Target, a Nudix hydrolase domain-containing protein from Floricoccus: MTNDLTILTDDGKVNVRTAAWIEHDGKLLVCKFFDGVISLPGGRIKFGETSQEAVKREVYEEIGEKPKSAKFMAVIENLFNLKVPYHEYLFVYKVEIDYKSEYQPNEENNQTLFWIDMNEIDSLQPKELLKLKGLSDNKLPLHLVNID

Starting nanobody: EVQLLESGGGLVQAGDSLRLSCAASGRIDSSYALGWFRQAPGKEREFVAAISWKDDSTYYADSVKGRFTISRDNAKNTVYLQMNSLKPEDTAIYYCAALPVGHGFRPSDPDDYFYWGQGTQVTVSS

The predicted pose of the binder on its target:
């Protein structure tokens, strides 16, 4: 068992996750999973860490860079059904790192990081992230909800 | 409902090869990936490899890269783990598991897998 904030209850599963929104020159840094799914760098929050601490840890692990800043951007409640009902909280942070065309993760994994044009992110998951595209700082933070 | 049954385990010597099979009952489609985990006595279950039903994309733990190959046969609804150059530290119970995709789940995280087989023992002697 890990110390991640993932909890199976009689009513379903609770996940608490964080994600990094990293922009450079009209592009967004994304992860491609081995199965082709496109999402943001991030992962589960661990017991005892804040969502900001978690996003900085995940960026260091997955991207290999220490964040210069992490500013709260949105929380997404994502209610969906798989084998059991899921109730998920995704804390999204706008993160600044030094731009590089390629990154070396500190934890070896087979995820592929790449920059994608902001106009080409329609496949980004969860889809509520698309609502953050092009917003000025005075419109943030957002509370977004998906109910399947 | 998906049920998973592993086979092909056994006792082998270091340097040998072994091929594990995972037969899935029910339909596996592009909404799942299948993975292999292993658990040695007194240790936590660790990720070995995963394959997507969508496009055969694969993902390996660093400890097995270059020695193990995961593959699948759609017609037989079966996933294979070819294990070459086996070492005593590969000794473990090997589990097949199914992971739903598209929700930010990581293939290396056992807590995200919904269906698990009962396991098959692999023992590698010196």

In the starting model, the binder's CDR2 lay against target Phe34, while CDR3 reached Asp35, the Leu82–Lys83 loop and charged residues including Arg44 and Glu62. All structures and outcomes here were computed, and none was checked experimentally.

Numbering is sequential along each chain, not by antibody convention. Mutated residues are the binder's and their contact partners the target's. Each mutant was built on, and compared with, the best design so far, called the working design.

## Mutant 1

p.Val101Arg replaced a CDR3 valine resting on Asp35. The mutant was predicted to rank far below the working design as a binder. It had no reliable pose; arginine may have been too bulky here, despite the complementary charge.

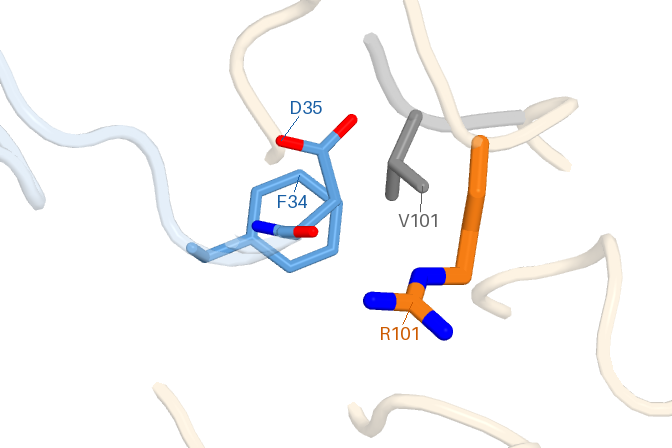
p.Val101Arg near target Phe34 and Asp35, with the old side chain gray, the new orange and target residues blue. These views use one predicted model apiece and draw its polar contacts as dashes; the discussion ignores those that don't recur across predictions.

## Mutant 2

In p.Ala50Ser + p.Arg106Ser + p.Asp109Ser, CDR2's Ala50 had grazed Phe34. In CDR3, Arg106 had salt-bridged Glu62 and hydrogen-bonded to Gln111 and the Gly42 backbone, while Asp109 had paired with Arg44 near Asp4. Predicted affinity declined. No dependable pose emerged, plausibly because short, neutral serines could not replace the charge pairs.

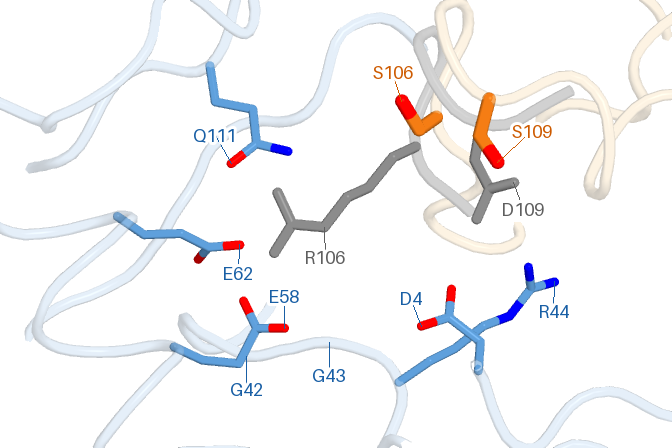
p.Arg106Ser + p.Asp109Ser with target Gly42, Arg44 and Glu62.

## Mutant 3

p.Pro100Ser + p.Gly104Glu changed CDR3 residues that lay on Leu82 and brushed Phe33, respectively. The modelled grip loosened greatly. The binder could not be placed confidently. Proline and glycine both shape backbones, so the loop may have lost its conformation.

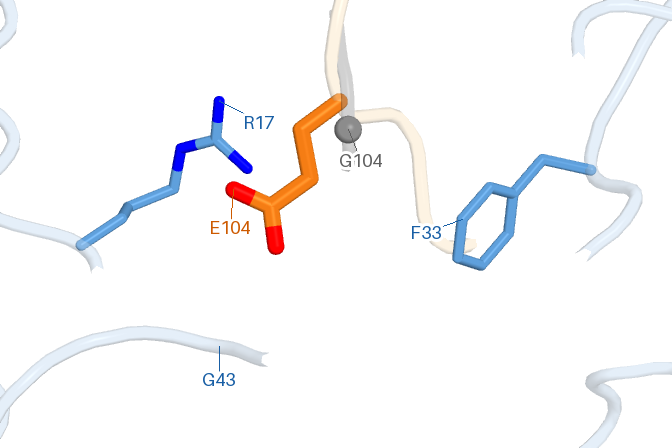
p.Gly104Glu with target Arg17, Phe33 and Gly43.

## Mutant 4

In p.Asp111Glu + p.Phe114Asp, both in CDR3, Asp111 had touched Thr6 and hydrogen-bonded through its backbone to Lys13. Phe114 had sat against Leu82, Lys83 and Tyr86. The mutant was predicted to bind better and became the working design.

Glu111 kept only the Lys13 bond, and Asp114 kept only Lys83. An acid may suit that lysine, but the contacts did not explain the gain, and neither mutation was tried alone.

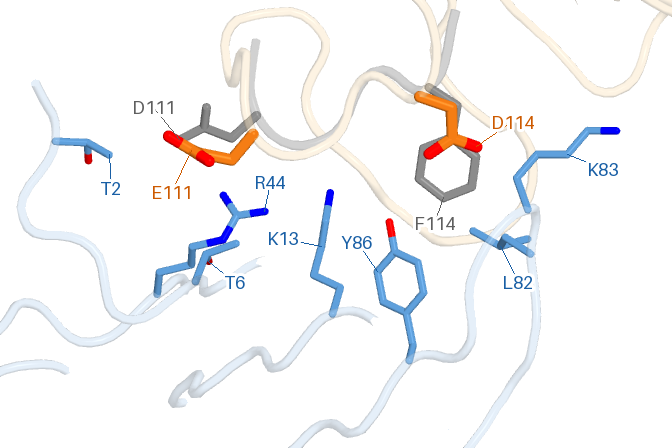
p.Asp111Glu + p.Phe114Asp with target Lys13, Leu82, Lys83 and Tyr86.

## Mutant 5

p.Gly102Arg replaced a CDR3 glycine whose backbone hydrogen-bonded to Asp35. It seemed to help predicted binding and was carried forward.

Arg102 lay against Phe80 and salt-bridged Asp148, probably a good match for its long aliphatic stem and charged tip. The pose shifted: binder His103 left Phe80 and Leu82, while CDR2's Ser52, Lys54 and Asp55 gained contacts with target Asp35.

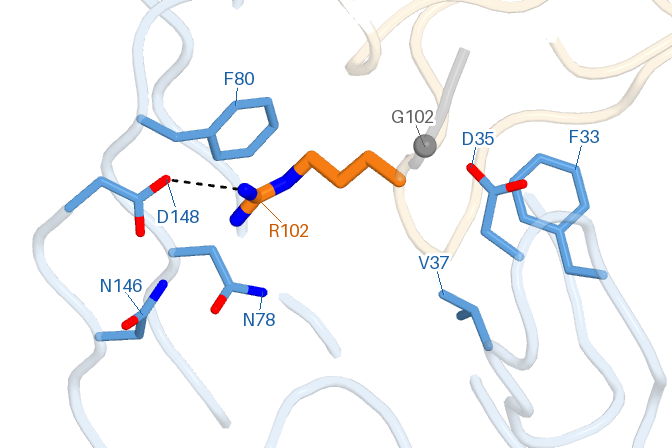
p.Gly102Arg with target Asp35, Phe80 and Asp148.

## Mutant 6

p.Pro100Asn replaced the proline on Leu82. Interaction with the target was predicted to be disfavored. Asn100 still met Leu82, and binder Asp114 gained bonds to Lys13 and Tyr86, but binder Ser52 and Asp55 lost their hydrogen bonds at Asp35. Proline's rigidity may have helped hold the pose.

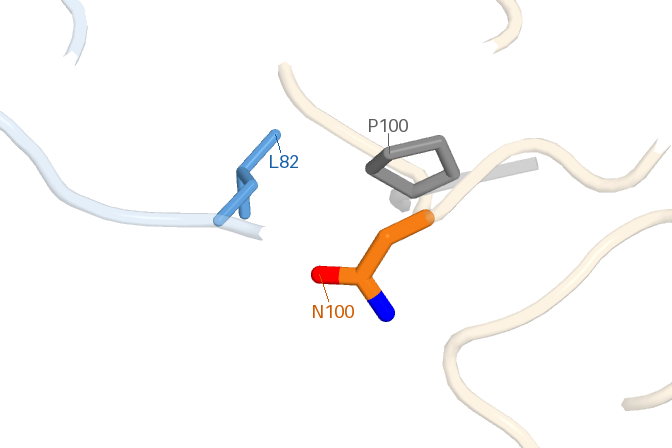
p.Pro100Asn with target Leu82.

## Mutant 7

p.Val101Arg came up again, with the valine now nestled against Phe33, Phe34 and Asp35. The mutant was predicted to rank below the working design. Arg101 salt-bridged Asp35 but left both phenylalanines, and CDR2 lost bonds at Asp35. The new charge pair apparently did not make up for those losses.

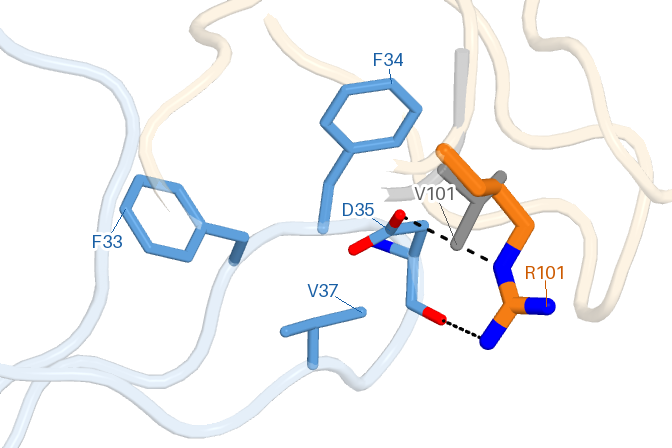
p.Val101Arg with target Phe33, Phe34 and Asp35.

## Mutant 8

p.Tyr115Trp enlarged a CDR3 aromatic residue lying on Lys83. Predicted affinity stayed about level, and the working design was retained. Trp115 made the same contact, suggesting that either ring could cover the lysine's stem.

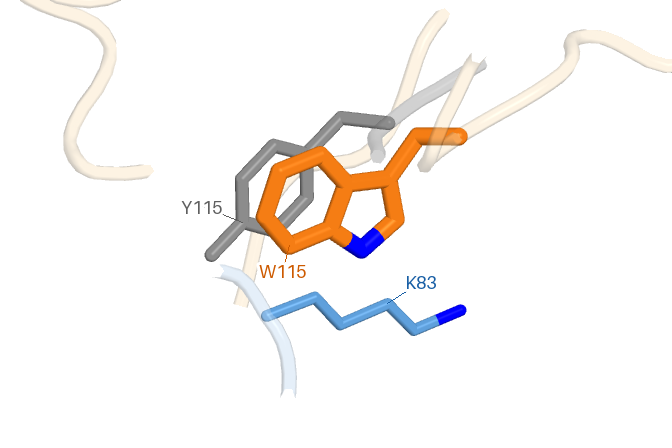
p.Tyr115Trp with target Lys83.

## Mutant 9

p.Thr58Ala + p.Val101Arg + p.Ser108Thr combined the same valine replacement with changes at peripheral residues: CDR2's Thr58 had skimmed Phe34, and CDR3's Ser108 had skimmed Asn109 and Asn110. The computed grip loosened.

Ala58 and Thr108 had no stable partners. Arg101 paired with Asp35 and reached Val37, again at the expense of the phenylalanines and CDR2's bonds, so it probably contributed to the decline.

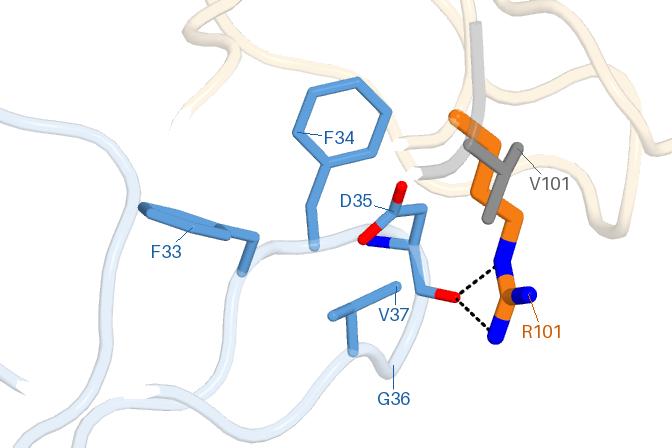
p.Val101Arg with target Phe33, Phe34, Asp35 and Val37.

## Mutant 10

In p.Ser30Thr + p.Ser52Thr + p.Asp55Glu, CDR1's Ser30 had just reached Asp35. Ser52 had touched Phe34 and hydrogen-bonded to Asp35, and Asp55 had bonded to the Asp35 backbone. The mutant was predicted to bind worse.

Thr30 made no lasting contact, Thr52 kept only Phe34, and Glu55 scarcely reached Asp35. Those hydrogen bonds seemed to need a geometry that even conservative changes could disturb.

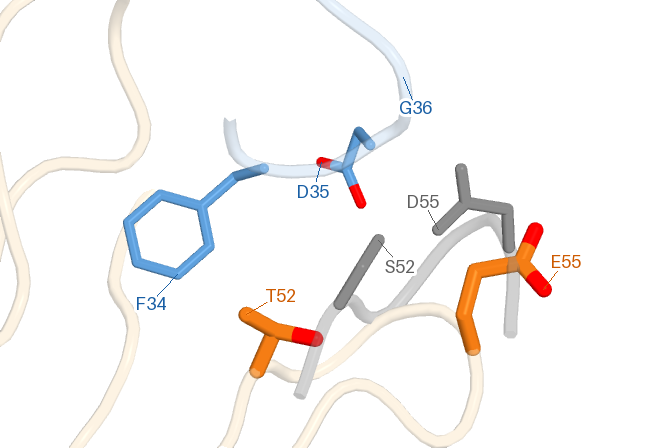
p.Ser52Thr + p.Asp55Glu with target Phe34 and Asp35.

## Mutant 11

p.Ser30Arg + p.Ser52Tyr + p.Asp114Tyr replaced the same serines near Asp35, plus the aspartate that touched Lys83 and bonded to it through its backbone. The set seemed to hurt predicted binding badly. No trustworthy pose remained. Crowding at position 52 was one possible cause, though not isolated.

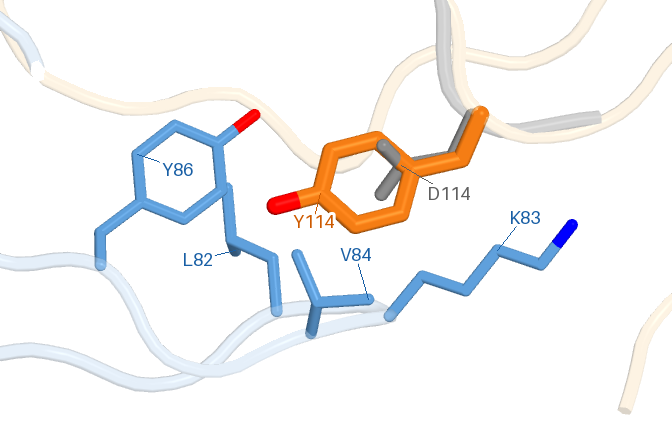
p.Asp114Tyr, laid onto the earlier design's pose, with target Leu82, Lys83 and Tyr86.

## Mutant 12

In p.Asp56Gly + p.Arg106Lys + p.Pro107Val, CDR2's Asp56 had lacked a stable partner. Arg106 had bonded to Glu58, Glu62 and the Gly42 backbone, and Pro107 had rested on Phe33 and Phe34. Interaction was predicted to be favored, and this became the working design.

Gly56 still had no partner, Lys106 preserved the arginine's bonds, and Val107 lay against Phe34 and Asn110. Binder Asp55 added a backbone hydrogen bond to Asp35. Removing an acid and loosening CDR2 may have helped, but no single mutation could be credited.

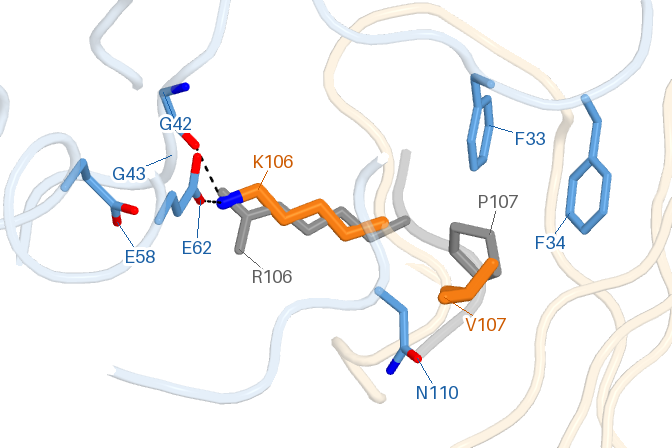
p.Arg106Lys + p.Pro107Val with target Phe34, Glu58, Glu62 and Asn110.

## Mutant 13

p.Arg102Leu replaced the arginine spanning Phe80 and Asp148. The mutant was predicted to rank far below the working design. Leu102 only grazed Val37 and Leu82, and binder Asp55 lost its bonds at Asp35. As with the earlier glycine, the position probably lacked the necessary reach and charge.

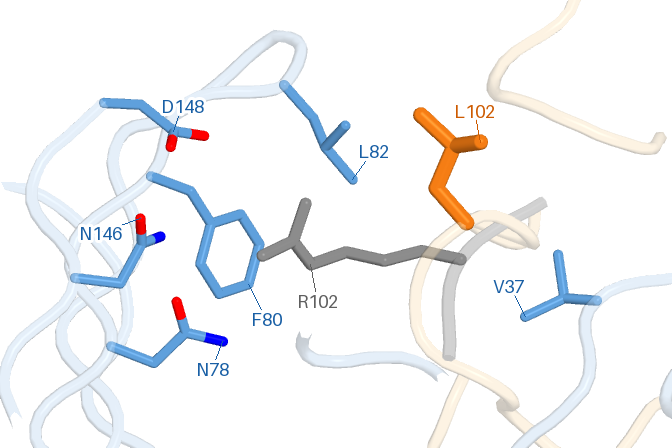
p.Arg102Leu with target Val37, Phe80, Leu82 and Asp148.

## Mutant 14

p.His103Phe changed a CDR3 histidine lying against Gln125 and Pro126. Predicted affinity fell. Phe103 kept both contacts, so local packing did not explain the result. Further away, binder Asp55 and Tyr59 lost hydrogen bonds to Asp35 and Lys32, respectively.

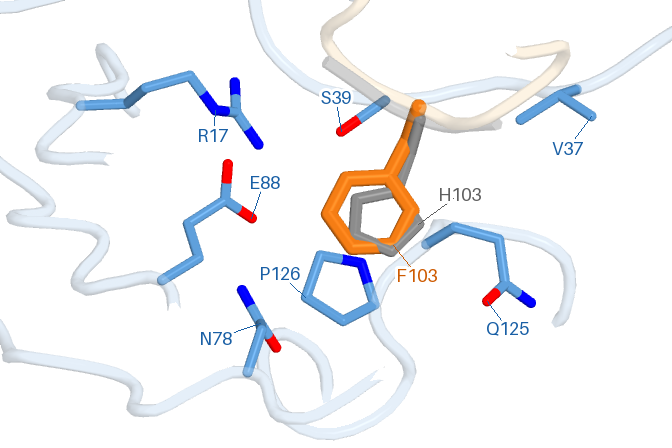
p.His103Phe with target Gln125 and Pro126.

## Mutant 15

p.Ser52Leu + p.Lys106Arg + p.Asp112Glu altered the serine at Phe34 and Asp35, the lysine between Glu58 and Glu62, and a CDR3 aspartate paired with Arg44. The predicted grip loosened sharply, leaving no reliable pose. Arginine had fitted position 106 before, so the bulkier Leu52 or longer Glu112 seemed the likelier cause.

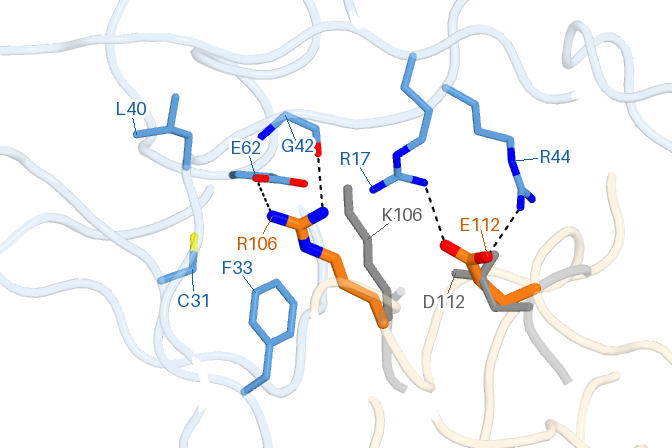
p.Lys106Arg + p.Asp112Glu with target Gly42, Arg44 and Glu62.

## Mutant 16

In p.Ala33Lys + p.Tyr59Arg, CDR1's Ala33 and CDR2's Tyr59 had both touched Phe34. Tyr59 had also met Asn110 and hydrogen-bonded to the Lys32 backbone. The mutant was predicted to bind far worse.

Lys33 reached Phe34 and Asp35, Arg59 held only Asn110, and binder Lys54 and Asp55 lost contacts at Asp35. Long, charged side chains probably suited the surroundings of Phe34 poorly.

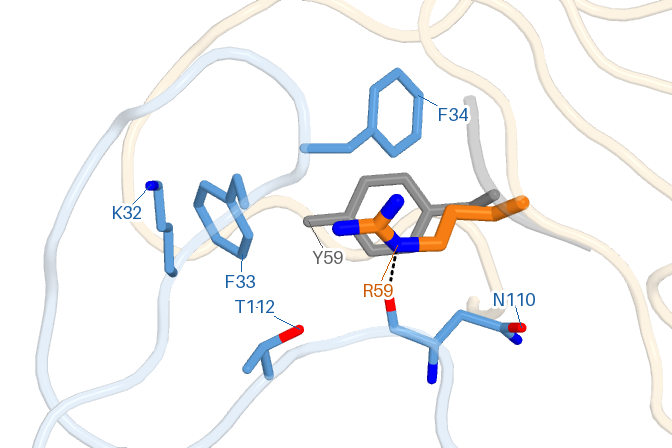
p.Tyr59Arg with target Lys32, Phe34 and Asn110.

## Mutant 17

p.Ser108Leu + p.Glu111Tyr replaced the serine skimming Asn109 and Asn110 and the glutamate that sat near Asp4 and bonded to Lys13 through its backbone. The pair seemed very harmful to predicted binding.

Leu108 lay along Glu108, Asn109 and Asn110 of the target, and Tyr111 traded Lys13 for Thr2 and Arg44. Binder Phe47, Ala50 and Lys54 lost contacts, suggesting that the added bulk displaced the nanobody.

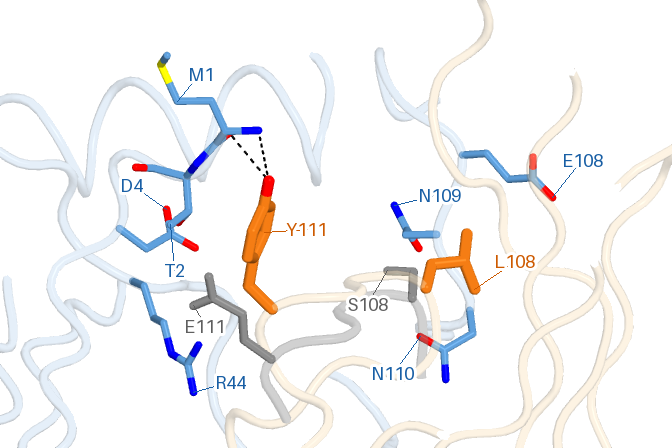
p.Ser108Leu + p.Glu111Tyr with target Thr2, Arg44, Asn109 and Asn110.

## Final design and site preferences

The best design was mutant 12, carrying p.Asp56Gly + p.Gly102Arg + p.Arg106Lys + p.Pro107Val + p.Asp111Glu + p.Phe114Asp. It had a confidently modelled interface and was predicted to bind far better than the starting nanobody.

Final sequence: EVQLLESGGGLVQAGDSLRLSCAASGRIDSSYALGWFRQAPGKEREFVAAISWKDGSTYYADSVKGRFTISRDNAKNTVYLQMNSLKPEDTAIYYCAALPVRHGFKVSDPEDYDYWGQGTQVTVSS

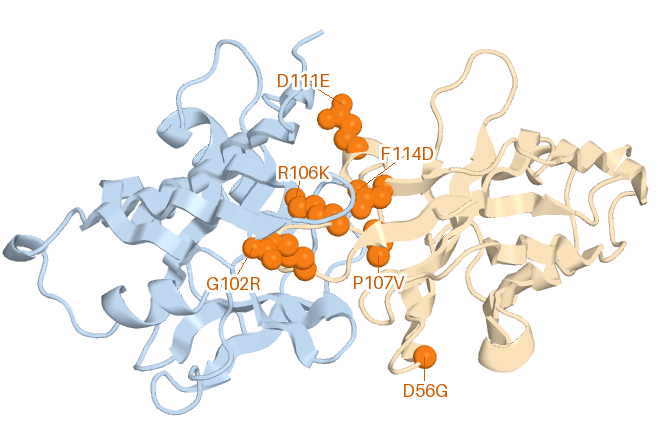
The final complex, with the target pale blue, the binder pale orange and side chains differing from the start as orange spheres.

The predictions favored covering target Phe33 and Phe34 with compact nonpolar residues such as binder Val101, Val107 and Ala33, alongside Tyr59. Target Asp35 was best met by the short polar Ser52 and Asp55, whose bonds disappeared in many weaker mutants. Binder Pro100 and Phe105 covered Leu82, while position 115 accepted tyrosine or tryptophan.

They also favored well-placed charges. The clearest case was binder Arg102, reaching Phe80 and Asp148. Support for a basic residue at 106 facing Glu58 and Glu62, and for aspartates at 109 and 112 facing Arg44, came only from contacts and combined mutations.

The predictions argued against arginine at binder position 101, leucine at 102, phenylalanine at 103 and replacing Pro100. Less certainly, they disfavored enlarging Ser52, long cations at 33 and 59, and bulk at 108 and 111. New contacts seldom paid off when they disturbed the fit around target Phe34 and Asp35.